User: How does this starting design sit on its target, the cell division protein ZapA from Peptoclostridium?

Target: MGIKITNELVKFVYLNTPDKCAVERELDRLYDIISNNLSKAKSVRDLKNAQSDFDMLMQISEVLKLRGDFESDEIDKYIQKSSVLIEKLEIKREYIRRKRSYSGIYIYA

Starting binder: SNLLSAEEIWEIIRQLVRPVFDLIQKKNEGLPGEMSPEELIAAIEKIKKEAEKQGNPYGVKGAEMLLEEVRKV

A model of the two together, with the target as the first chain:
Amino acid sequence: MGIKITNELVKFVYLNTPDKCAVERELDRLYDIISNNLSKAKSVRDLKNAQSDFDMLMQISEVLKLRGDFESDEIDKYIQKSSVLIEKLEIKREYIRRKRSYSGIYIYA
Amino acid sequence: SNLLSAEEIWEIIRQLVRPVFDLIQKKNEGLPGEMSPEELIAAIEKIKKEAEKQGNPYGVKGAEMLLEEVRKV
């Protein structure tokens, strides 16, 4: 479950992008960036980078509701993809948090 | 001519949204963004001048909105 965030910048830019395919390409690009970065994340900084891109992905997805050239099932598809990413982000966040708690000592159970 | 098309200007505006959004989000966490405010301002001013030169009001407004967000940092 994601937090709904609306930003006037994202709204203005993505409402005024005439080409629907350009919006879809950006959503797909952000998804790929986030997914790839989460697989490689090692630090809190890496997680903040992924979170920032994820928040932008969610804001663009909310703008789709305002455009009029996206059907509701198309919008739901992008929101569902985002839900997969948030789960991955939370799993990775917990892993890194536990690693930091051991002050750099890595213990295999 | 060497002028960027209206679509090319808009694409550059669109590509600048991500690093600006990143900067804003990380400011709230006390973290630096991937690009510095100075780097972003320089890039945005460049595309704003191009949009002004061509009489592209949406490009100018988009660039001004980007600058407004960066300057809040």
């Amino acid at each position: 479950m994601g937090i709904k965030i609306t930003n006037e910048l994202v709204k203005f830019v993505y409402l005024n992008t005439p080409d629907k395919c350009a919006v879809e390409r950006e959503l797909d690009r952000l998804y790929d960036i986030i997914s790839n970065n989460l697989s490689k994340a090692k630090s809190v900084r890496d997680l903040k980078n992924a979170q920032s891109d994820f928040d932008m992905l969610m804001q663009i997805s909310e703008v789709l509701k305002l455009r009029g050239d996206f059907e509701s099932d198309e919008i739901d598809k992008y929101i569902q993809k985002s839900s997969v990413l948030i789960e991955k982000l939370e799993i990775k966040r917990e892993y890194i948090r536990r690693k930091r708690s051991y002050s750099g000592i890595y213990i295999y159970a | 001519s060497n002028l960027l098309s209206a679509e090319e200007i808009w694409e550059i505006i669109r590509q600048l949204v991500r690093p600006v959004f990143d900067l804003i989000q990380k400011k709230n966490e006390g973290l630096p963004g991937e690009m510095s405010p100075e780097e972003l301002i320089a890039a945005i001013e460049k595309i704003k001048k191009e949009a002004e030169k061509q009489g592209n009001p949406y490009g100018v407004k988009g660039a001004e909105m980007l600058l407004e967000e960066v300057r809040k940092v």

Reply: All structures and binding effects here are computed, and no binder has been made or tested. The minibinder's first helix lies across target Val13 and Met56, with salt bridges to target Asp53 and Lys48. Its third helix covers target Leu9 and Phe12.

User: The first trial changes binder valine 60 to isoleucine and glutamate 69 to asparagine. Val60 has no steady contact, while Glu69 touches target Leu9. How would you classify the variant?

Reply: It is predicted to enhance affinity and becomes the current lead. Asn69 meets target Ile5, and Ile60 makes no steady contact. Neither substitution can be credited alone.

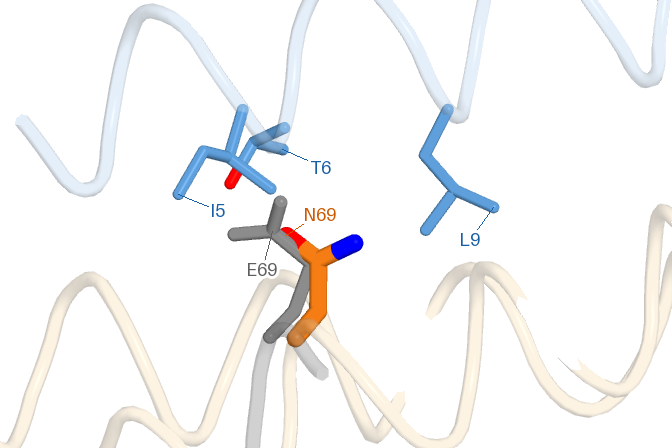
Glutamate 69 to asparagine near target Ile5, Thr6 and Leu9, with the old side chain gray, the new orange and target residues blue. Throughout, dashed lines are the polar contacts of just the one model drawn; the text goes by what most predictions agree on, which may be fewer bonds.

User: Binder Ile24 grazes target Gly2 and Thr6. Would isoleucine 24 to asparagine destabilise the complex?

Reply: Yes, severely, in the prediction. No reliable pose emerges, which such light contacts don't explain.

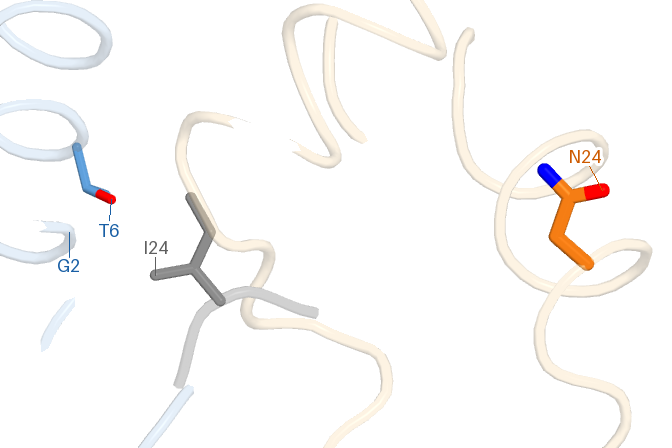
Isoleucine 24 to asparagine, overlaid on the earlier pose, near target Gly2 and Thr6.

User: Binder Lys26 hydrogen-bonds to target Asn49. What does lysine 26 to phenylalanine do to complex formation?

Reply: It is predicted to be strongly disfavoured, with no dependable pose. A rigid ring may suit this polar patch poorly.

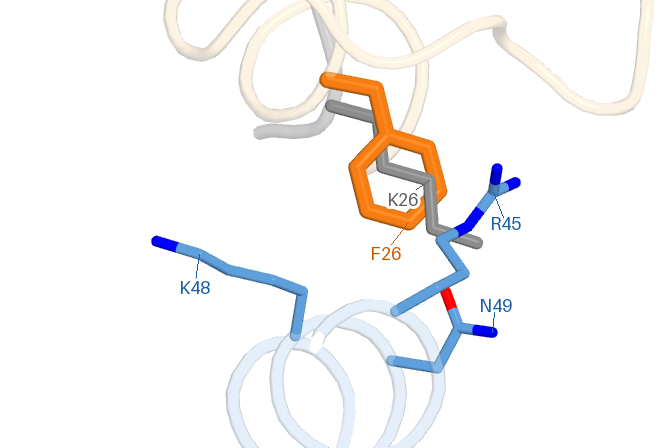
Lysine 26 to phenylalanine near target Arg45, Lys48 and Asn49.

User: Binder Val17 rests against target Val13 and Met56, and binder Lys72 against target Ile5. Classify valine 17 to asparagine with lysine 72 to methionine.

Reply: Predicted affinity falls sharply, and placement is uncertain. A polar amide among hydrophobic residues is a plausible cause, though the substitutions aren't separated.

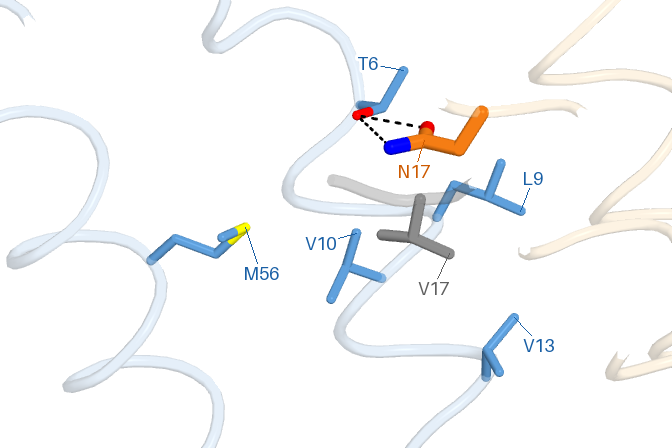
Valine 17 to asparagine near target Leu9, Val13 and Met56.

User: Binder Phe21 contacts target Thr6, Val10, Asp55, Met56 and Gln59, while binder Pro32 brushes target Arg45. Would phenylalanine 21 to glutamate with proline 32 to asparagine be destabilising?

Reply: Yes, the modelled complex is much less stable. Glu21 keeps only Thr6 and Met56, and Asn32 has no steady partner. Burying a negative charge near Asp55 may be costly, though the loop change could contribute.

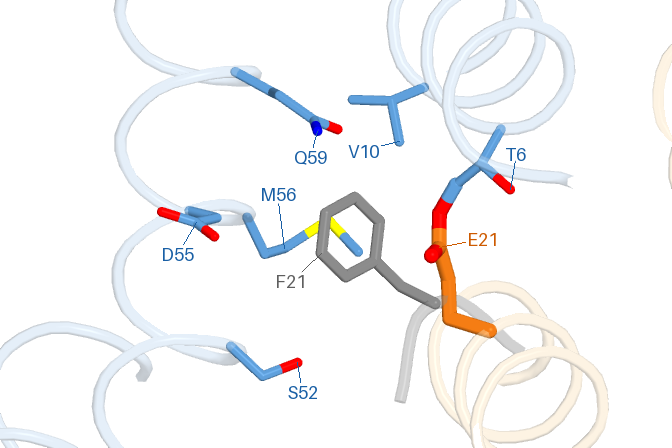
Phenylalanine 21 to glutamate near target Thr6, Asp55 and Met56.

User: Back at binder Lys26, bonded to target Asn49, what is the outlook for lysine 26 to tyrosine?

Reply: Complex formation is predicted to be heavily disfavoured. Tyr26 still hydrogen-bonds to Asn49 but no longer packs against it. Both aromatic results suggest that lysine's flexible shape matters.

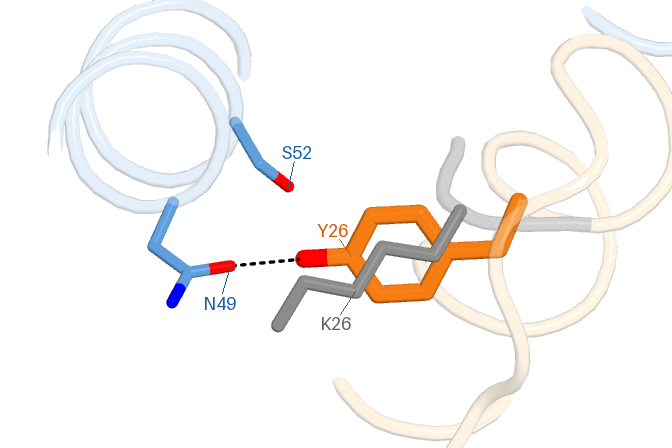
Lysine 26 to tyrosine near target Asn49 and Ser52.

User: Binder Glu29 forms a salt bridge with target Lys48. How would you classify glutamate 29 to isoleucine?

Reply: As strongly affinity-reducing in the model, with no trustworthy pose. Losing the charge pair probably loosens this end of the helix.

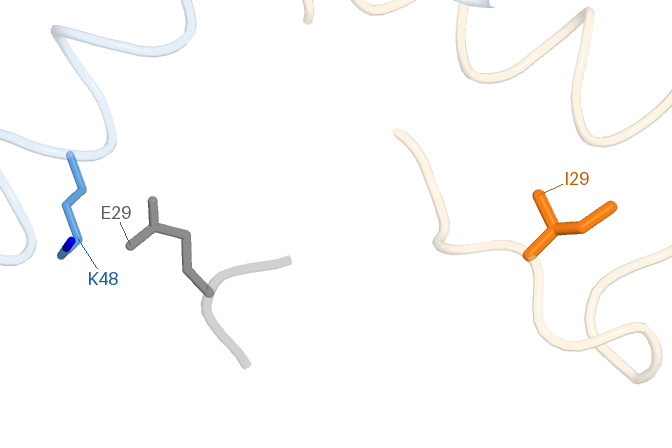
Glutamate 29 to isoleucine, overlaid on the earlier pose, near target Lys48.

User: Binder Gly62 only skims target Leu9 and Phe12. Would glycine 62 to alanine destabilise the complex?

Reply: No, it is predicted to stabilise it, and this becomes the current lead. Ala62 nestles against Phe12. Its methyl group probably fills a small gap, and alanine also favours helices.

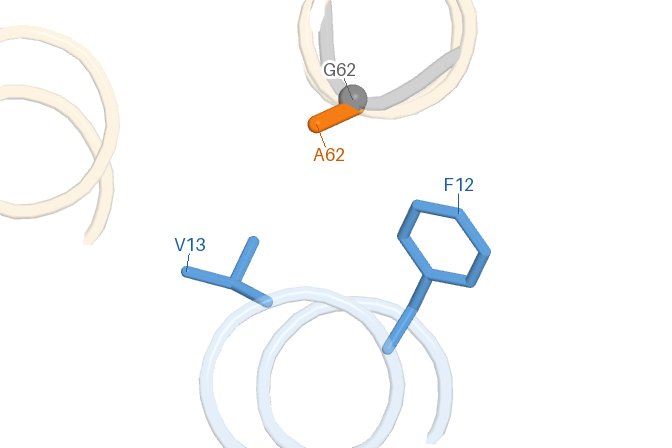
Glycine 62 to alanine near target Phe12 and Val13.

User: Binder Met65 lies against target Glu8, Leu9 and Phe12. Predict the effect of methionine 65 to tyrosine.

Reply: Complex formation is expected to be disfavoured. Tyr65 retains only Phe12, suggesting that a ring follows this surface less well than flexible methionine.

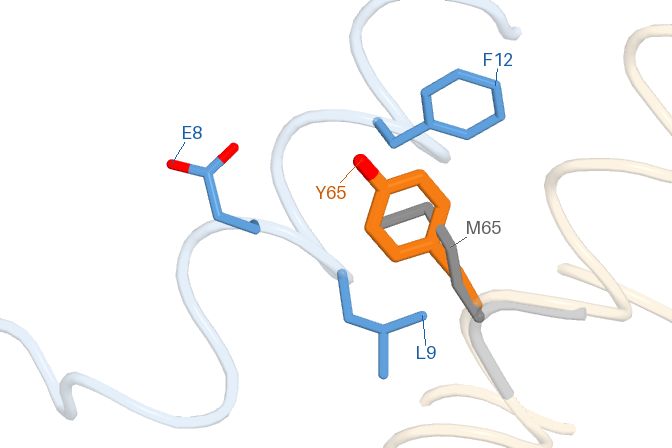
Methionine 65 to tyrosine near target Glu8, Leu9 and Phe12.

User: Binder Phe21 now touches target Thr6, Ser52, Asp55, Met56 and Gln59. Classify phenylalanine 21 to isoleucine.

Reply: It is predicted to enhance affinity and becomes the current lead. Ile21 keeps just Thr6 and Met56, while binder Gln25 gains a hydrogen bond to target Ser52. Glutamate had the same partners at position 21, so compact hydrophobic character may matter more than reach.

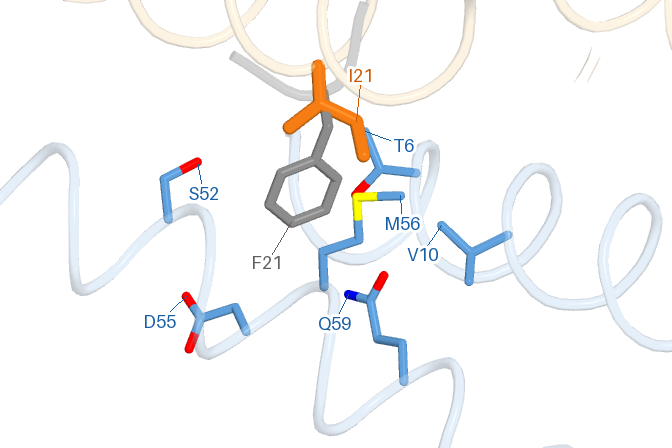
Phenylalanine 21 to isoleucine near target Thr6, Ser52 and Met56.

User: Binder Arg14 touches target Tyr14 and hydrogen-bonds to target Thr17, while binder Val20 grazes target Leu9. Would arginine 14 to isoleucine with valine 20 to methionine be destabilising?

Reply: Yes, predicted stability drops. Ile14 touches target Val13, Tyr14, Thr17 and Glu26, and Met20 settles against Leu9. The lost hydrogen bond may outweigh the added packing, but either substitution could be responsible.

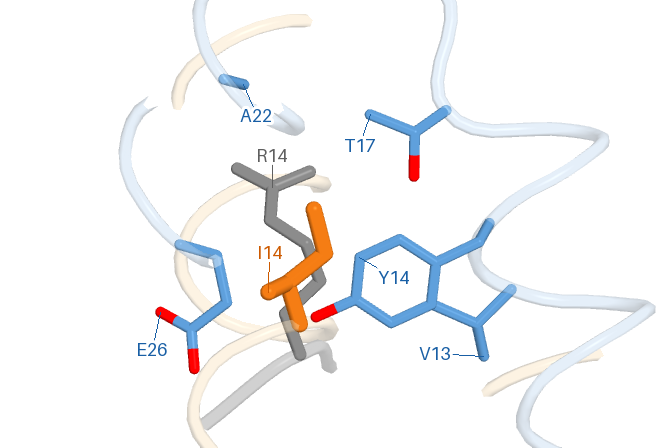
Arginine 14 to isoleucine near target Val13, Tyr14, Thr17 and Glu26.

User: Binder Ala62 sits against target Phe12. What does alanine 62 to valine do to complex formation?

Reply: It is predicted to be strongly disfavoured. Val62 also reaches target Val13, but binder Ile13 loses that contact. The gap seems to fit a methyl group and little more.

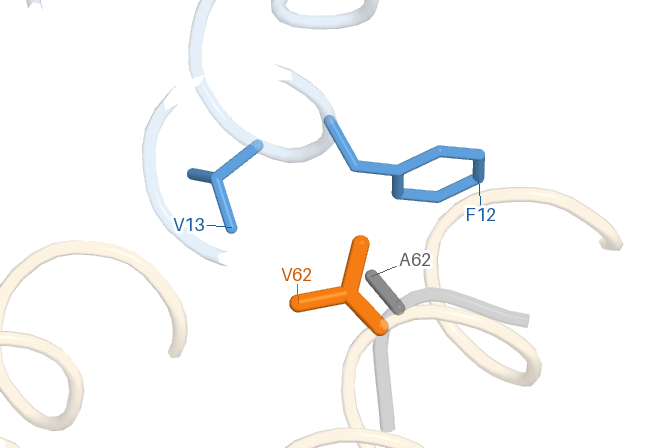
Alanine 62 to valine near target Phe12 and Val13.

User: Binder Trp10 spans target Val13, Asn16, Thr17 and Pro18. How would you classify tryptophan 10 to isoleucine?

Reply: As greatly reducing predicted affinity. Ile10 reaches only Thr17, so the broad ring probably supplies coverage that a smaller side chain cannot.

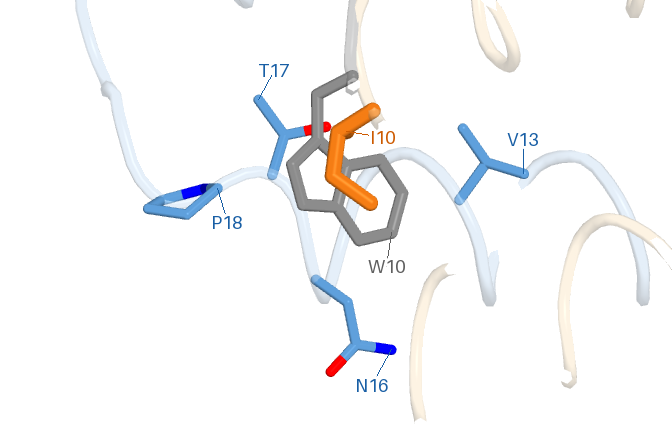
Tryptophan 10 to isoleucine near target Val13, Asn16, Thr17 and Pro18.

User: Binder Trp10 covers that same patch, and binder Ile13 touches target Val13. Would tryptophan 10 to valine with isoleucine 13 to phenylalanine destabilise the complex?

Reply: Yes, drastically in the model, which finds no convincing pose. This fits a need for tryptophan's breadth, leaving the effect of binder Phe13 unresolved.

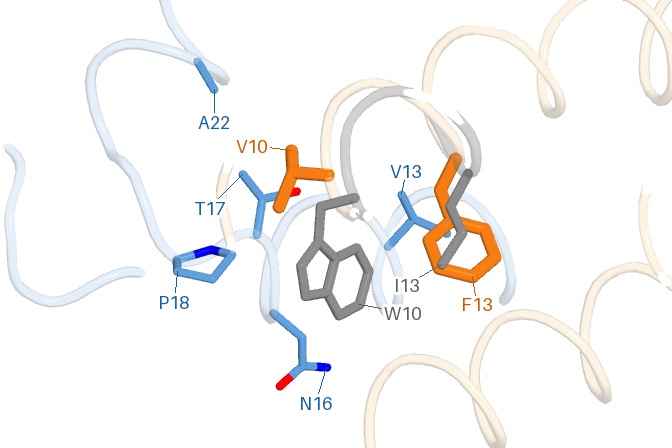
Tryptophan 10 to valine and isoleucine 13 to phenylalanine, overlaid on the earlier pose, near target Val13, Asn16, Thr17 and Pro18.

User: Binder Gln25 hydrogen-bonds to target Ser52, and binder Tyr58 leans on target Phe12 and Asn16. Predict the effect of glutamine 25 to alanine with tyrosine 58 to aspartate.

Reply: Complex formation is predicted to be about unchanged, so the current lead stays. Ala25 loses the bond, while Asp58 keeps both partners. Both positions seem tolerant, unless the effects cancel.

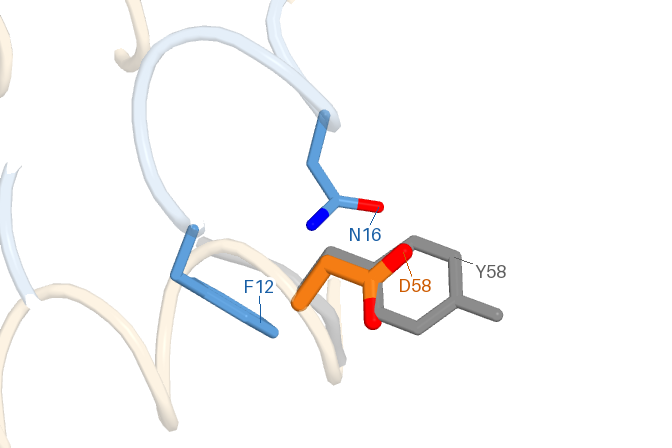
Tyrosine 58 to aspartate near target Phe12 and Asn16.

User: Binder Asp22 has no steady target contact. Classify aspartate 22 to glutamate.

Reply: It is predicted to be neutral and isn't kept. Glu22 preserves the charge and likewise finds no partner.

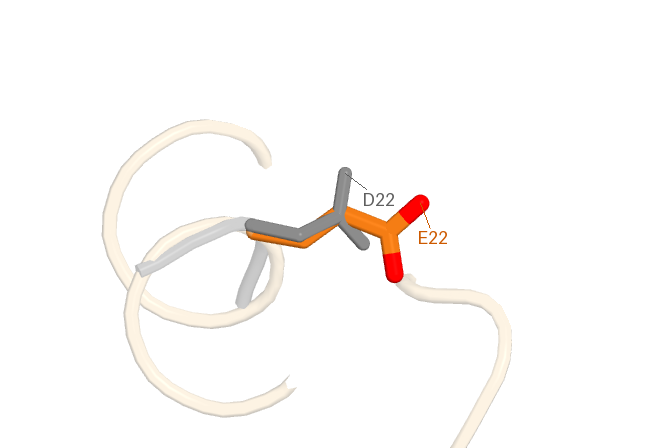
Aspartate 22 to glutamate, with no target residue close enough to draw.

User: Which design is best overall, and what does this target want?

Reply: The best carries Ile21, Ile60, Ala62 and Asn69. It is predicted to bind far better than the start, with a confidently modelled interface.

Final binder: SNLLSAEEIWEIIRQLVRPVIDLIQKKNEGLPGEMSPEELIAAIEKIKKEAEKQGNPYGIKAAEMLLENVRKV

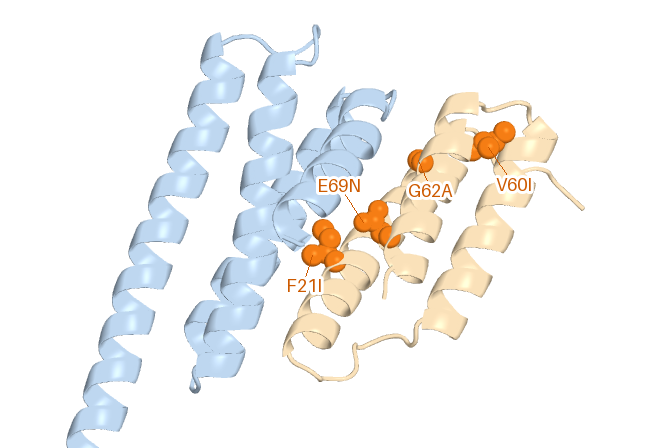
The final complex, target pale blue and binder pale orange, with side chains changed from the start as orange spheres.

The predictions favour a closely fitted hydrophobic centre: broad Trp10 over target Val13 through Pro18, compact Val17 and Ile21 against target Met56, small Ala62 against target Phe12, and flexible Met65 across target Leu9. Around it, they favour keeping binder Ile24 and Lys26, Arg14 bonded to target Thr17, Arg18 paired with target Asp53, and acidic Glu29 near target Lys48 and Arg45, its final partner.

They disfavour shrinking binder position 10, rings at 26 or 65, valine at 62 and removing the charge at 29. Polar residues at 17 or 21 also look unfavourable, though that evidence comes from paired substitutions.